Side-chain replacements in a nanobody against a Vibrio beta flower protein

The target is a 4-fold beta flower domain-containing protein from Vibrio.

Target sequence, possibly a single domain: MKSVWTWSGKSLGYIDGEDLWTNKGKHIGKFYEGEIYCSKGTYIGEIMDGERLIYCQEKKHLKSAPFRPYKDQATIKACNDFAGYAMYTGYQGFPDVAQN

Starting nanobody, numbered sequentially: EVQLVESGGGLVQPGGSLRLSCAASGFTFKLFRMSWVRQAPGKGLEWIGMIRFDGKTKYNPSLESLVTISRDNSKNTLYLQMNSLRAEDTATYYCARVLYVSRGPPGISDLDVWGQGTTVTVSS

The predicted pose of the binder on its target:
Amino acid sequence: MKSVWTWSGKSLGYIDGEDLWTNKGKHIGKFYEGEIYCSKGTYIGEIMDGERLIYCQEKKHLKSAPFRPYKDQATIKACNDFAGYAMYTGYQGFPDVAQN
Amino acid sequence: EVQLVESGGGLVQPGGSLRLSCAASGFTFKLFRMSWVRQAPGKGLEWIGMIRFDGKTKYNPSLESLVTISRDNSKNTLYLQMNSLRAEDTATYYCARVLYVSRGPPGISDLDVWGQGTTVTVSS
């Protein structure tokens, strides 16, 4: 399992195979070639700099096959936060998918 | 306005080679997967292949030995090299931008922006 952070440096969760999980154990996305798609098949962001998640505004309409999320896993301890990176033009932070 | 403009079509003899170009504008070309499709007269659309932003390709297996797709991200240009052309390769050739990402070959419906096409005629 590989830990990941947001572009601002907040601990978010981990990658297990092709699957993105939050620290609260929610299955929030699948990877296709570095890009991340939610269960409805909508682009929600991508990995950049090996471990940081970011969102490219120009890719907002990209789609993939939908999937059924796996059942929730146990909450894990968040990693220490990192310093944030400066934002690139045309990008924004990874969406807050800790919804409902 | 997103635009794709193909060029390089024309008349070629059987056994000949031809390189088609597709000039992209109105979007950040290097971020997107691109595809080539062709349509022979009186026939349906035939997917040729796709190229990722990093240069990796997937091809229609029936065409893989005949074509090479490449891109130059610094020039916003997609290329299709065709060799050993036959009469059955006579078609209008289109470039297109990929919208839908799948693990298998993209279908025609996976493409959101199309060029006007360039016509290749292979005739002795």
């Amino acid at each position: 399992m590989k830990s990941v952070w947001t572009w601002s440096g907040k601990s978010l969760g981990y990658i297990d195979g092709e699957d993105l999980w939050t620290n609260k154990g929610k299955h929030i996305g699948k990877f296709y070639e570095g890009e991340i798609y939610c269960s409805k098949g909508t682009y929600i962001g991508e990995i950049m700099d090996g471990e940081r998640l970011i969102y490219c505004q120009e890719k907002k309409h990209l789609k993939s096959a939908p999937f059924r999320p796996y059942k929730d896993q146990a909450t894990i301890k968040a990693c220490n936060d990192f310093a944030g990176y400066a934002m690139y033009t045309g990008y924004q932070g990874f969406p807050d998918v800790a919804q409902n | 306005e997103v635009q794709l403009v193909e060029s390089g079509g024309g008349l070629v003899q059987p056994g000949g080679s031809l390189r088609l170009s597709c000039a992209a504008s109105g979007f950040t070309f290097k971020l997107f997967r691109m595809s080539w499709v062709r349509q022979a007269p009186g026939k349906g659309l035939e997917w040729i292949g796709m190229i990722r932003f990093d240069g990796k390709t997937k091809y229609n297996p029936s065409l893989e030995s005949l074509v090479t797709i490449s891109r130059d991200n610094s020039k916003n240009t997609l290329y299709l090299q065709m060799n050993s052309l036959r009469a059955e390769d006579t078609a209008t050739y289109y470039c297109a931008r990929v919208l839908y990402v799948s693990r298998g070959p993209p279908g025609i419906s996976d493409l959101d922006v199309w060029g006007q096409g360039t016509t290749v005629t292979v005739s002795s």

All structures and binding effects here are computed, and confirming them would take experiments.

The first design changes Y to E at position 100 in the binder's CDR3, where tyrosine lies against target K63, S64 and A65 and hydrogen bonds to the A65 backbone. Predicted affinity decreases sharply. The glutamate only grazes target L62, suggesting that a carboxylate cannot take over the ring's packing, even with a lysine nearby.

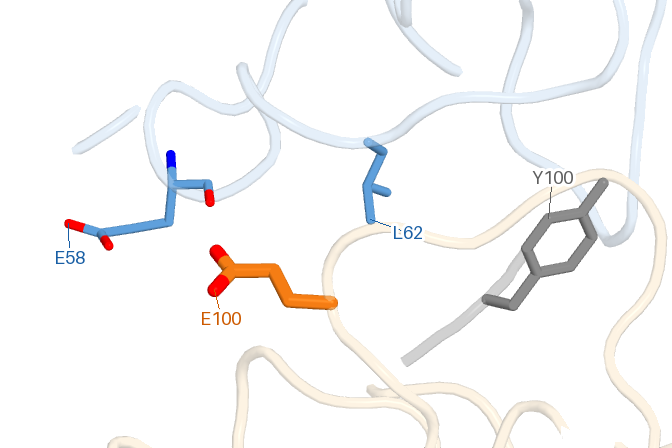
Y to E at position 100, with the old binder overlaid on the new pose, the old side chain in gray, the new one in orange and target E58 and L62 in blue. Throughout, dashed lines are the polar contacts of just the one model drawn; the discussion ignores those that don't recur across predictions.

Again from the starting sequence, Y to V at position 100 removes the ring that covers target K63 to A65. Predicted binding is essentially unchanged. Valine still rests on K63 and S64, so the contacts with A65 appear dispensable.

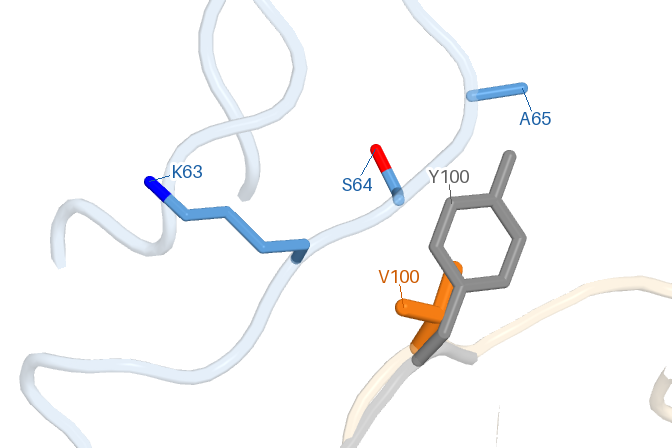
Y to V at position 100, with target K63, S64 and A65.

In CDR2, R to K at position 52 replaces an arginine that lies against target E33 and forms a salt bridge with it. This design scores about level with the start. Lysine keeps both interactions, which probably accounts for the similarity.

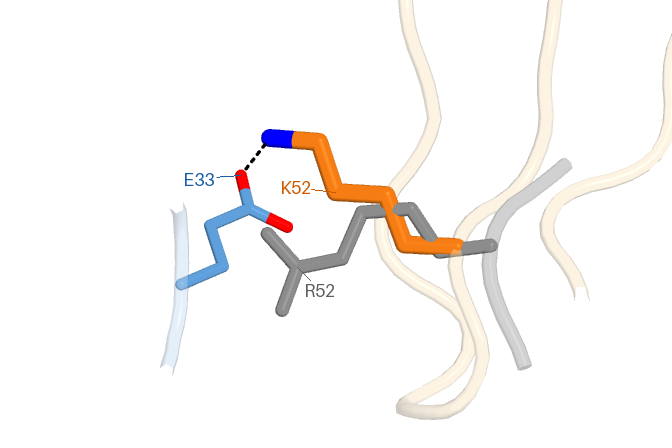
R to K at position 52, beside target E33.

The replacement of F to L at position 32, in CDR1, removes a ring seated against target E58 and L62. It is predicted to weaken binding greatly. Leucine hardly reaches L62 and loses E58, so hydrophobicity seems insufficient without the ring's size and shape.

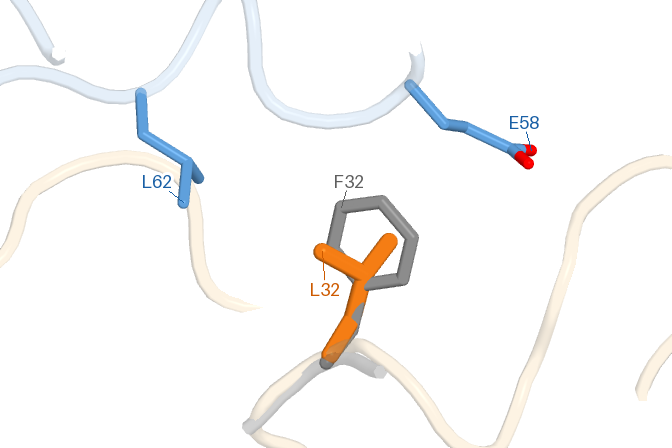
F to L at position 32, with target E58 and L62.

Changing F to Y at position 32 adds a hydroxyl to the same ring next to target E58 and L62. The design scores far below the start. Tyrosine hydrogen bonds to target H61 and the E58 backbone but loses the original packing. Accommodating the hydroxyl may draw the ring out of a snug nonpolar fit.

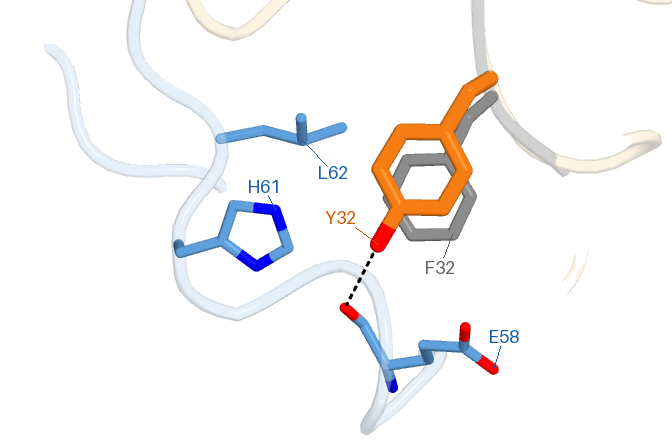
F to Y at position 32, with target E58, H61 and L62.

Binder R33 forms salt bridges with target E33 and E35, and the next design changes R to N at position 33. Predicted affinity decreases. Asparagine makes only marginal contact with target L62, and the pose shifts, separating binder T28 from target E58 and binder L31 from target K59. The long, positive arginine probably helps fix the nanobody's orientation on the acidic pair.

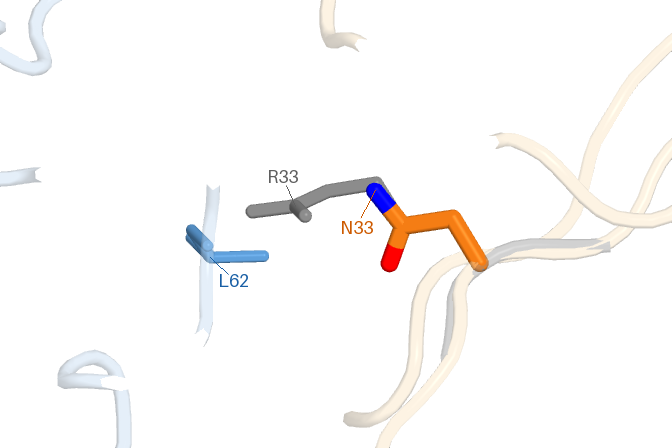
R to N at position 33, with target L62 and the old binder overlaid on the new pose.

With Y to F at position 100, the side chain that spans target K63 to A65 gives up its hydroxyl. There is no appreciable change in predicted affinity. Phenylalanine retains the packing without the hydrogen bond to A65, further evidence that this bond contributes little.

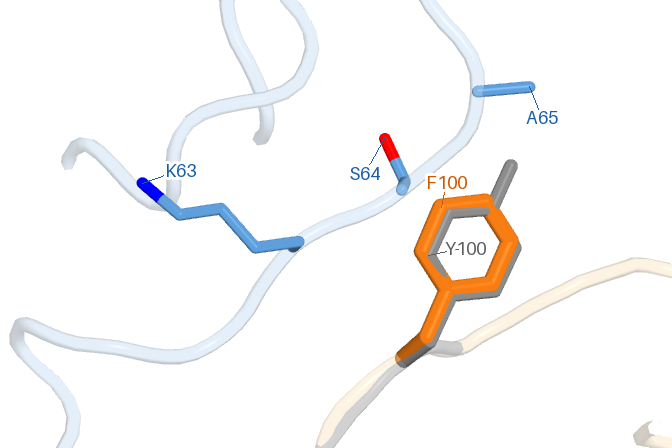
Y to F at position 100, with target K63, S64 and A65.

In CDR1, L to K at position 31 replaces a leucine resting on target K59. This is predicted to impair binding severely. The lysine lies against target C56 instead, possibly because its positive charge keeps it away from K59.

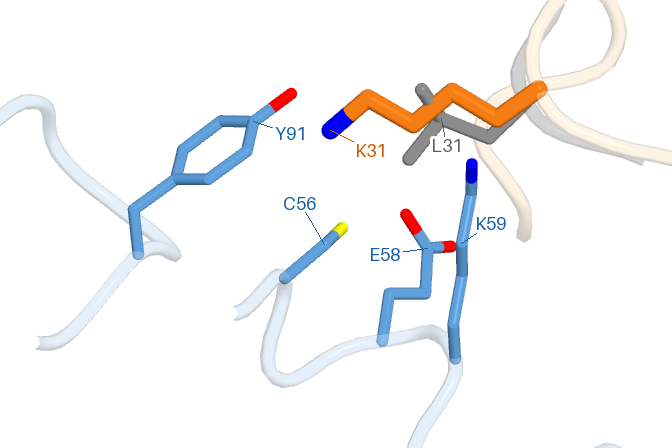
L to K at position 31, with target C56, E58, K59 and Y91.

The opposite charge comes with L to D at position 31, again replacing the leucine that touches target K59. Predicted affinity decreases steeply. No reliable pose emerges, so contacts cannot explain the result, although the cost of either charge suggests a preference for a nonpolar side chain.

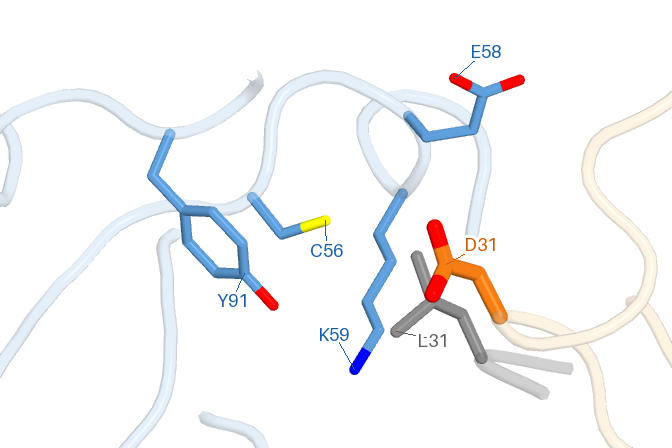
L to D at position 31, with target C56, E58, K59 and Y91.

Changing R to N at position 52 removes the charge paired with target E33. The design scores about the same as the start. Asparagine hydrogen bonds to that glutamate, while binder R33 loses its own salt bridge to it. A positive charge at position 52 therefore seems unnecessary.

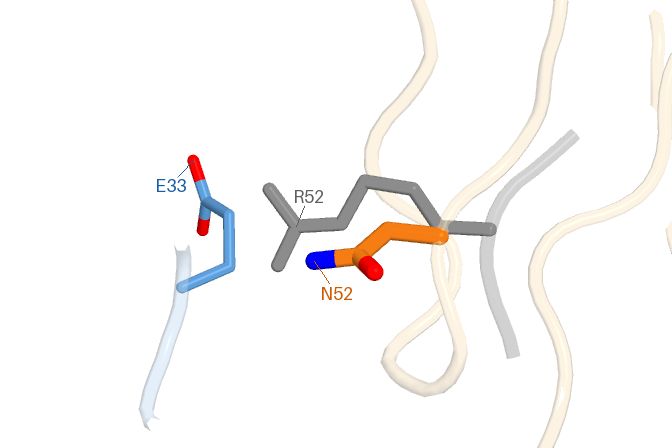
R to N at position 52, beside target E33.

The next replacement, F to N at position 32, puts a small amide where the ring meets target E58 and L62. It is predicted to weaken binding markedly. Asparagine merely brushes target H61 and L62, and binder T28 loses its backbone hydrogen bond to target E58. The amide is probably too small and polar to fill the site.

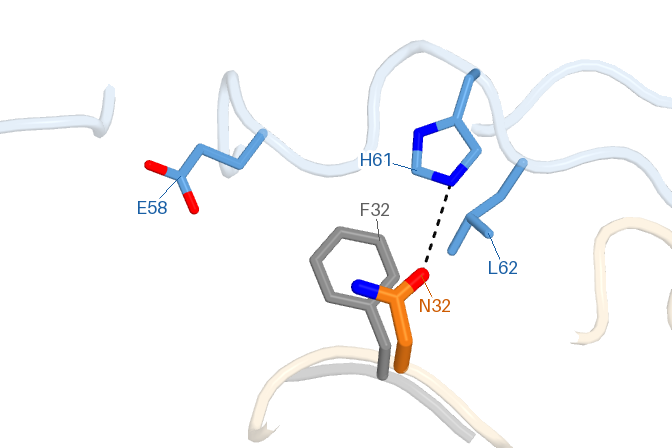
F to N at position 32, with target E58, H61 and L62.

In CDR3, L to Y at position 99 replaces a leucine that leans on target H61 and shares a backbone hydrogen bond with target K63. Predicted affinity increases, and this becomes the best design so far. Tyrosine keeps the backbone bond and packs against K63 in place of H61. Binder R103 also gains a hydrogen bond to target Y32 and approaches the like-charged target K30. The gain may come from the broad ring lying along the hydrocarbon part of K63.

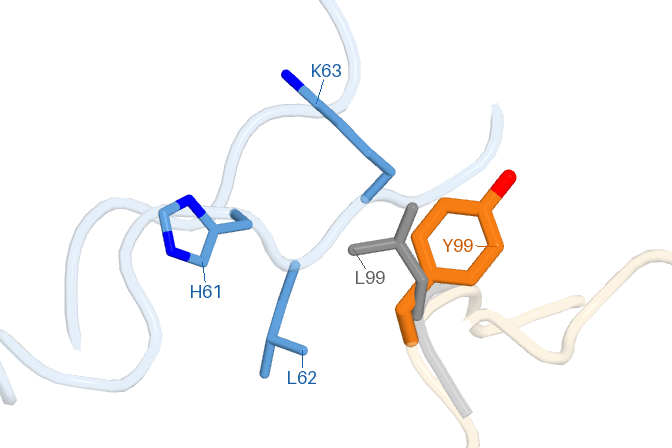
L to Y at position 99, with target H61, L62 and K63.

With Y99 carried forward, S to G at position 102 removes a side chain in only faint contact with target Y32. The design scores below the best design so far. Glycine's contact is similarly faint, but neighboring binder R103 loses its salt bridge to target E18 and its hydrogen bond to target Y32. Added flexibility may leave the loop less able to position that arginine.

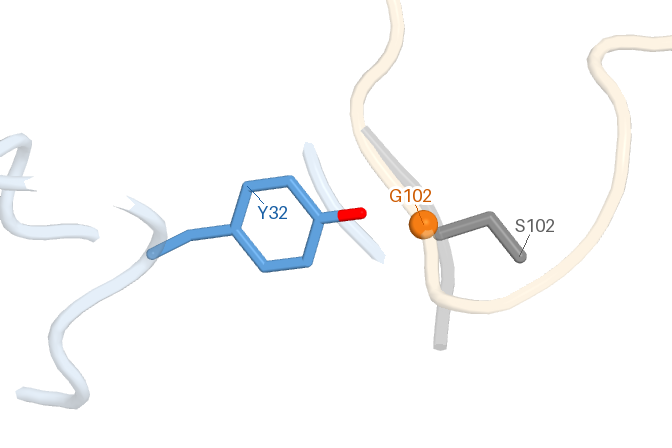
S to G at position 102, near target Y32.

Binder V101 nestles against target Y32, Y37 and S64 and pairs its backbone with that of target K63. Changing V to P at position 101 is predicted to impair binding greatly. Proline keeps only the Y32 contact, and binder R103 loses its hydrogen bond to that residue. Proline has no amide hydrogen and restricts the backbone, which likely disrupts both pairing and packing.

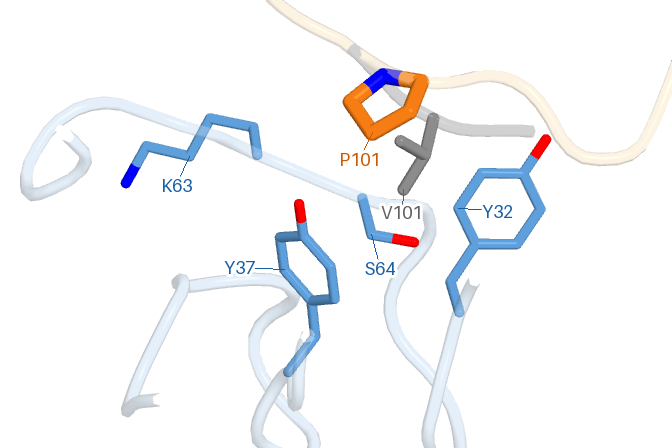
V to P at position 101, with target Y32, Y37, K63 and S64.

The replacement of R to I at position 52 puts a branched hydrocarbon in place of the arginine salt-bridged to target E33. It is predicted to strengthen binding and joins Y99 in the best design so far. Isoleucine still lies against E33. Binder F53 gains contact with target E35 and binder R33 hydrogen bonds to the target Y32 backbone, although binder R103 loses its hydrogen bond to Y32. A compact nonpolar residue may let its neighbors settle more closely on the acidic patch.

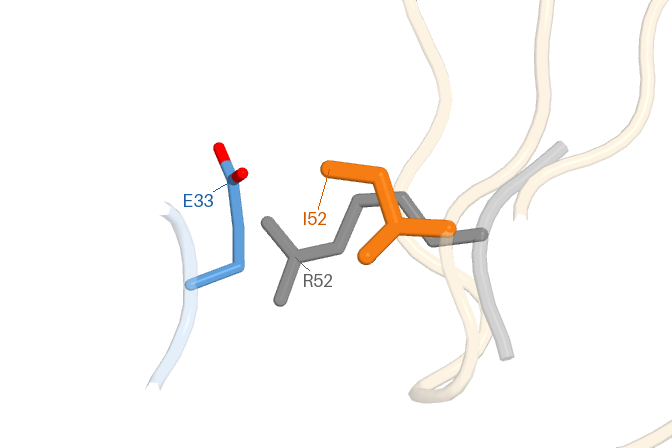
R to I at position 52, beside target E33.

On this background, R to P at position 103 replaces an arginine that forms a salt bridge with target E18, hydrogen bonds to the target F31 backbone and rests on target Y32, close to target K30. Predicted affinity decreases. Proline retains only the Y32 packing, so the lost polar interactions apparently outweigh any relief from repulsion by K30.

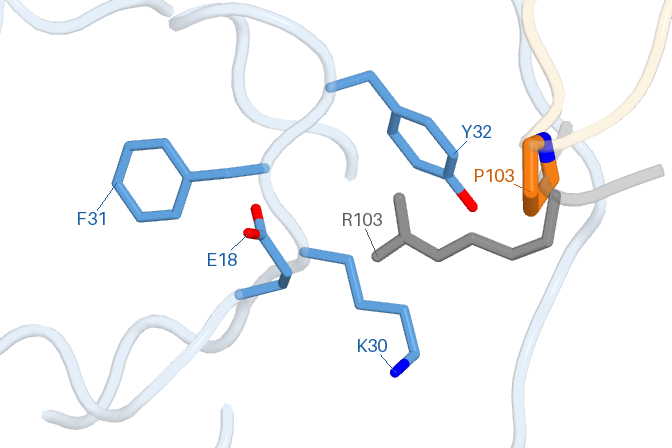
R to P at position 103, with target E18, K30, F31 and Y32.

Changing F to K at position 32 places a flexible, positive side chain where the ring contacts target E58 and L62. The design scores far below the best design so far. Lysine hydrogen bonds to the E58 backbone but loses the packing, and binder K56 replaces binder R33 as the salt-bridge partner of target E33. As with the other replacements here, losing the ring's fit is the likely cause.

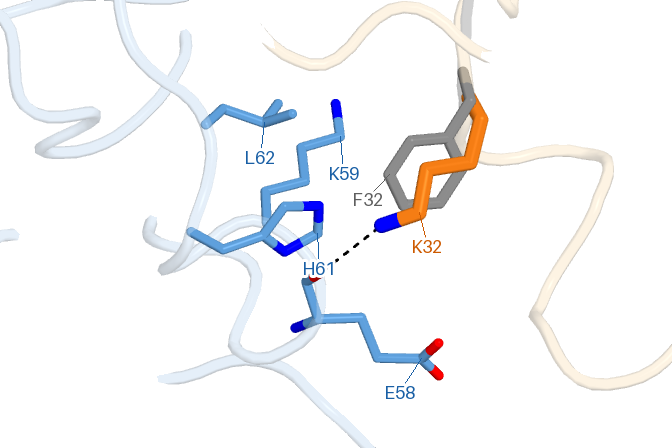
F to K at position 32, with target E58, K59, H61 and L62.

The best design overall combines L to Y at position 99 with R to I at position 52. It scores far above the start, and its interface is predicted with confidence.

Final sequence: EVQLVESGGGLVQPGGSLRLSCAASGFTFKLFRMSWVRQAPGKGLEWIGMIIFDGKTKYNPSLESLVTISRDNSKNTLYLQMNSLRAEDTATYYCARVYYVSRGPPGISDLDVWGQGTTVTVSS

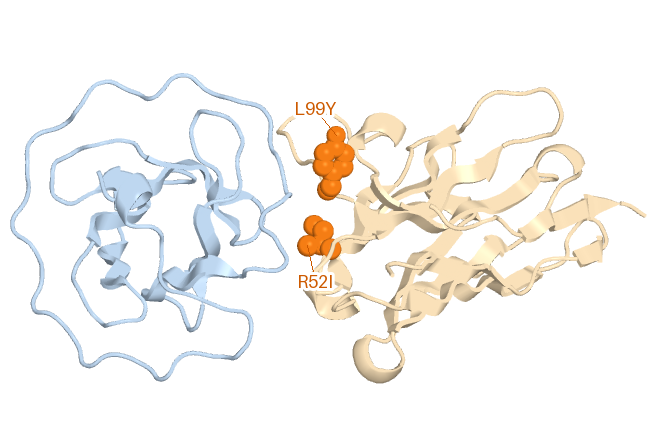
The final complex, with the target in pale blue, the binder in pale orange and the side chains that differ from the start as orange spheres.

Against this target, the predictions favor phenylalanine at binder position 32, seated on target E58 and L62, with binder T28 hydrogen bonding to E58. Leucine is preferred to either charge at position 31, although it is not a main contact in the final model. The acidic target pair E33 and E35 is best served by arginine at binder position 33 and isoleucine at 52, alongside binder F53.

In CDR3, the predictions favor tyrosine at 99 against target K63, an uncharged packing residue such as Y, F or V at 100, and valine at 101 with its backbone free to pair with the target. They also favor serine at 102 and an arginine at 103 that reaches target E18. They disfavor smaller or more polar residues at 32, loss of the long positive side chain at 33, glutamate at 100, glycine at 102, and proline at 101 or 103.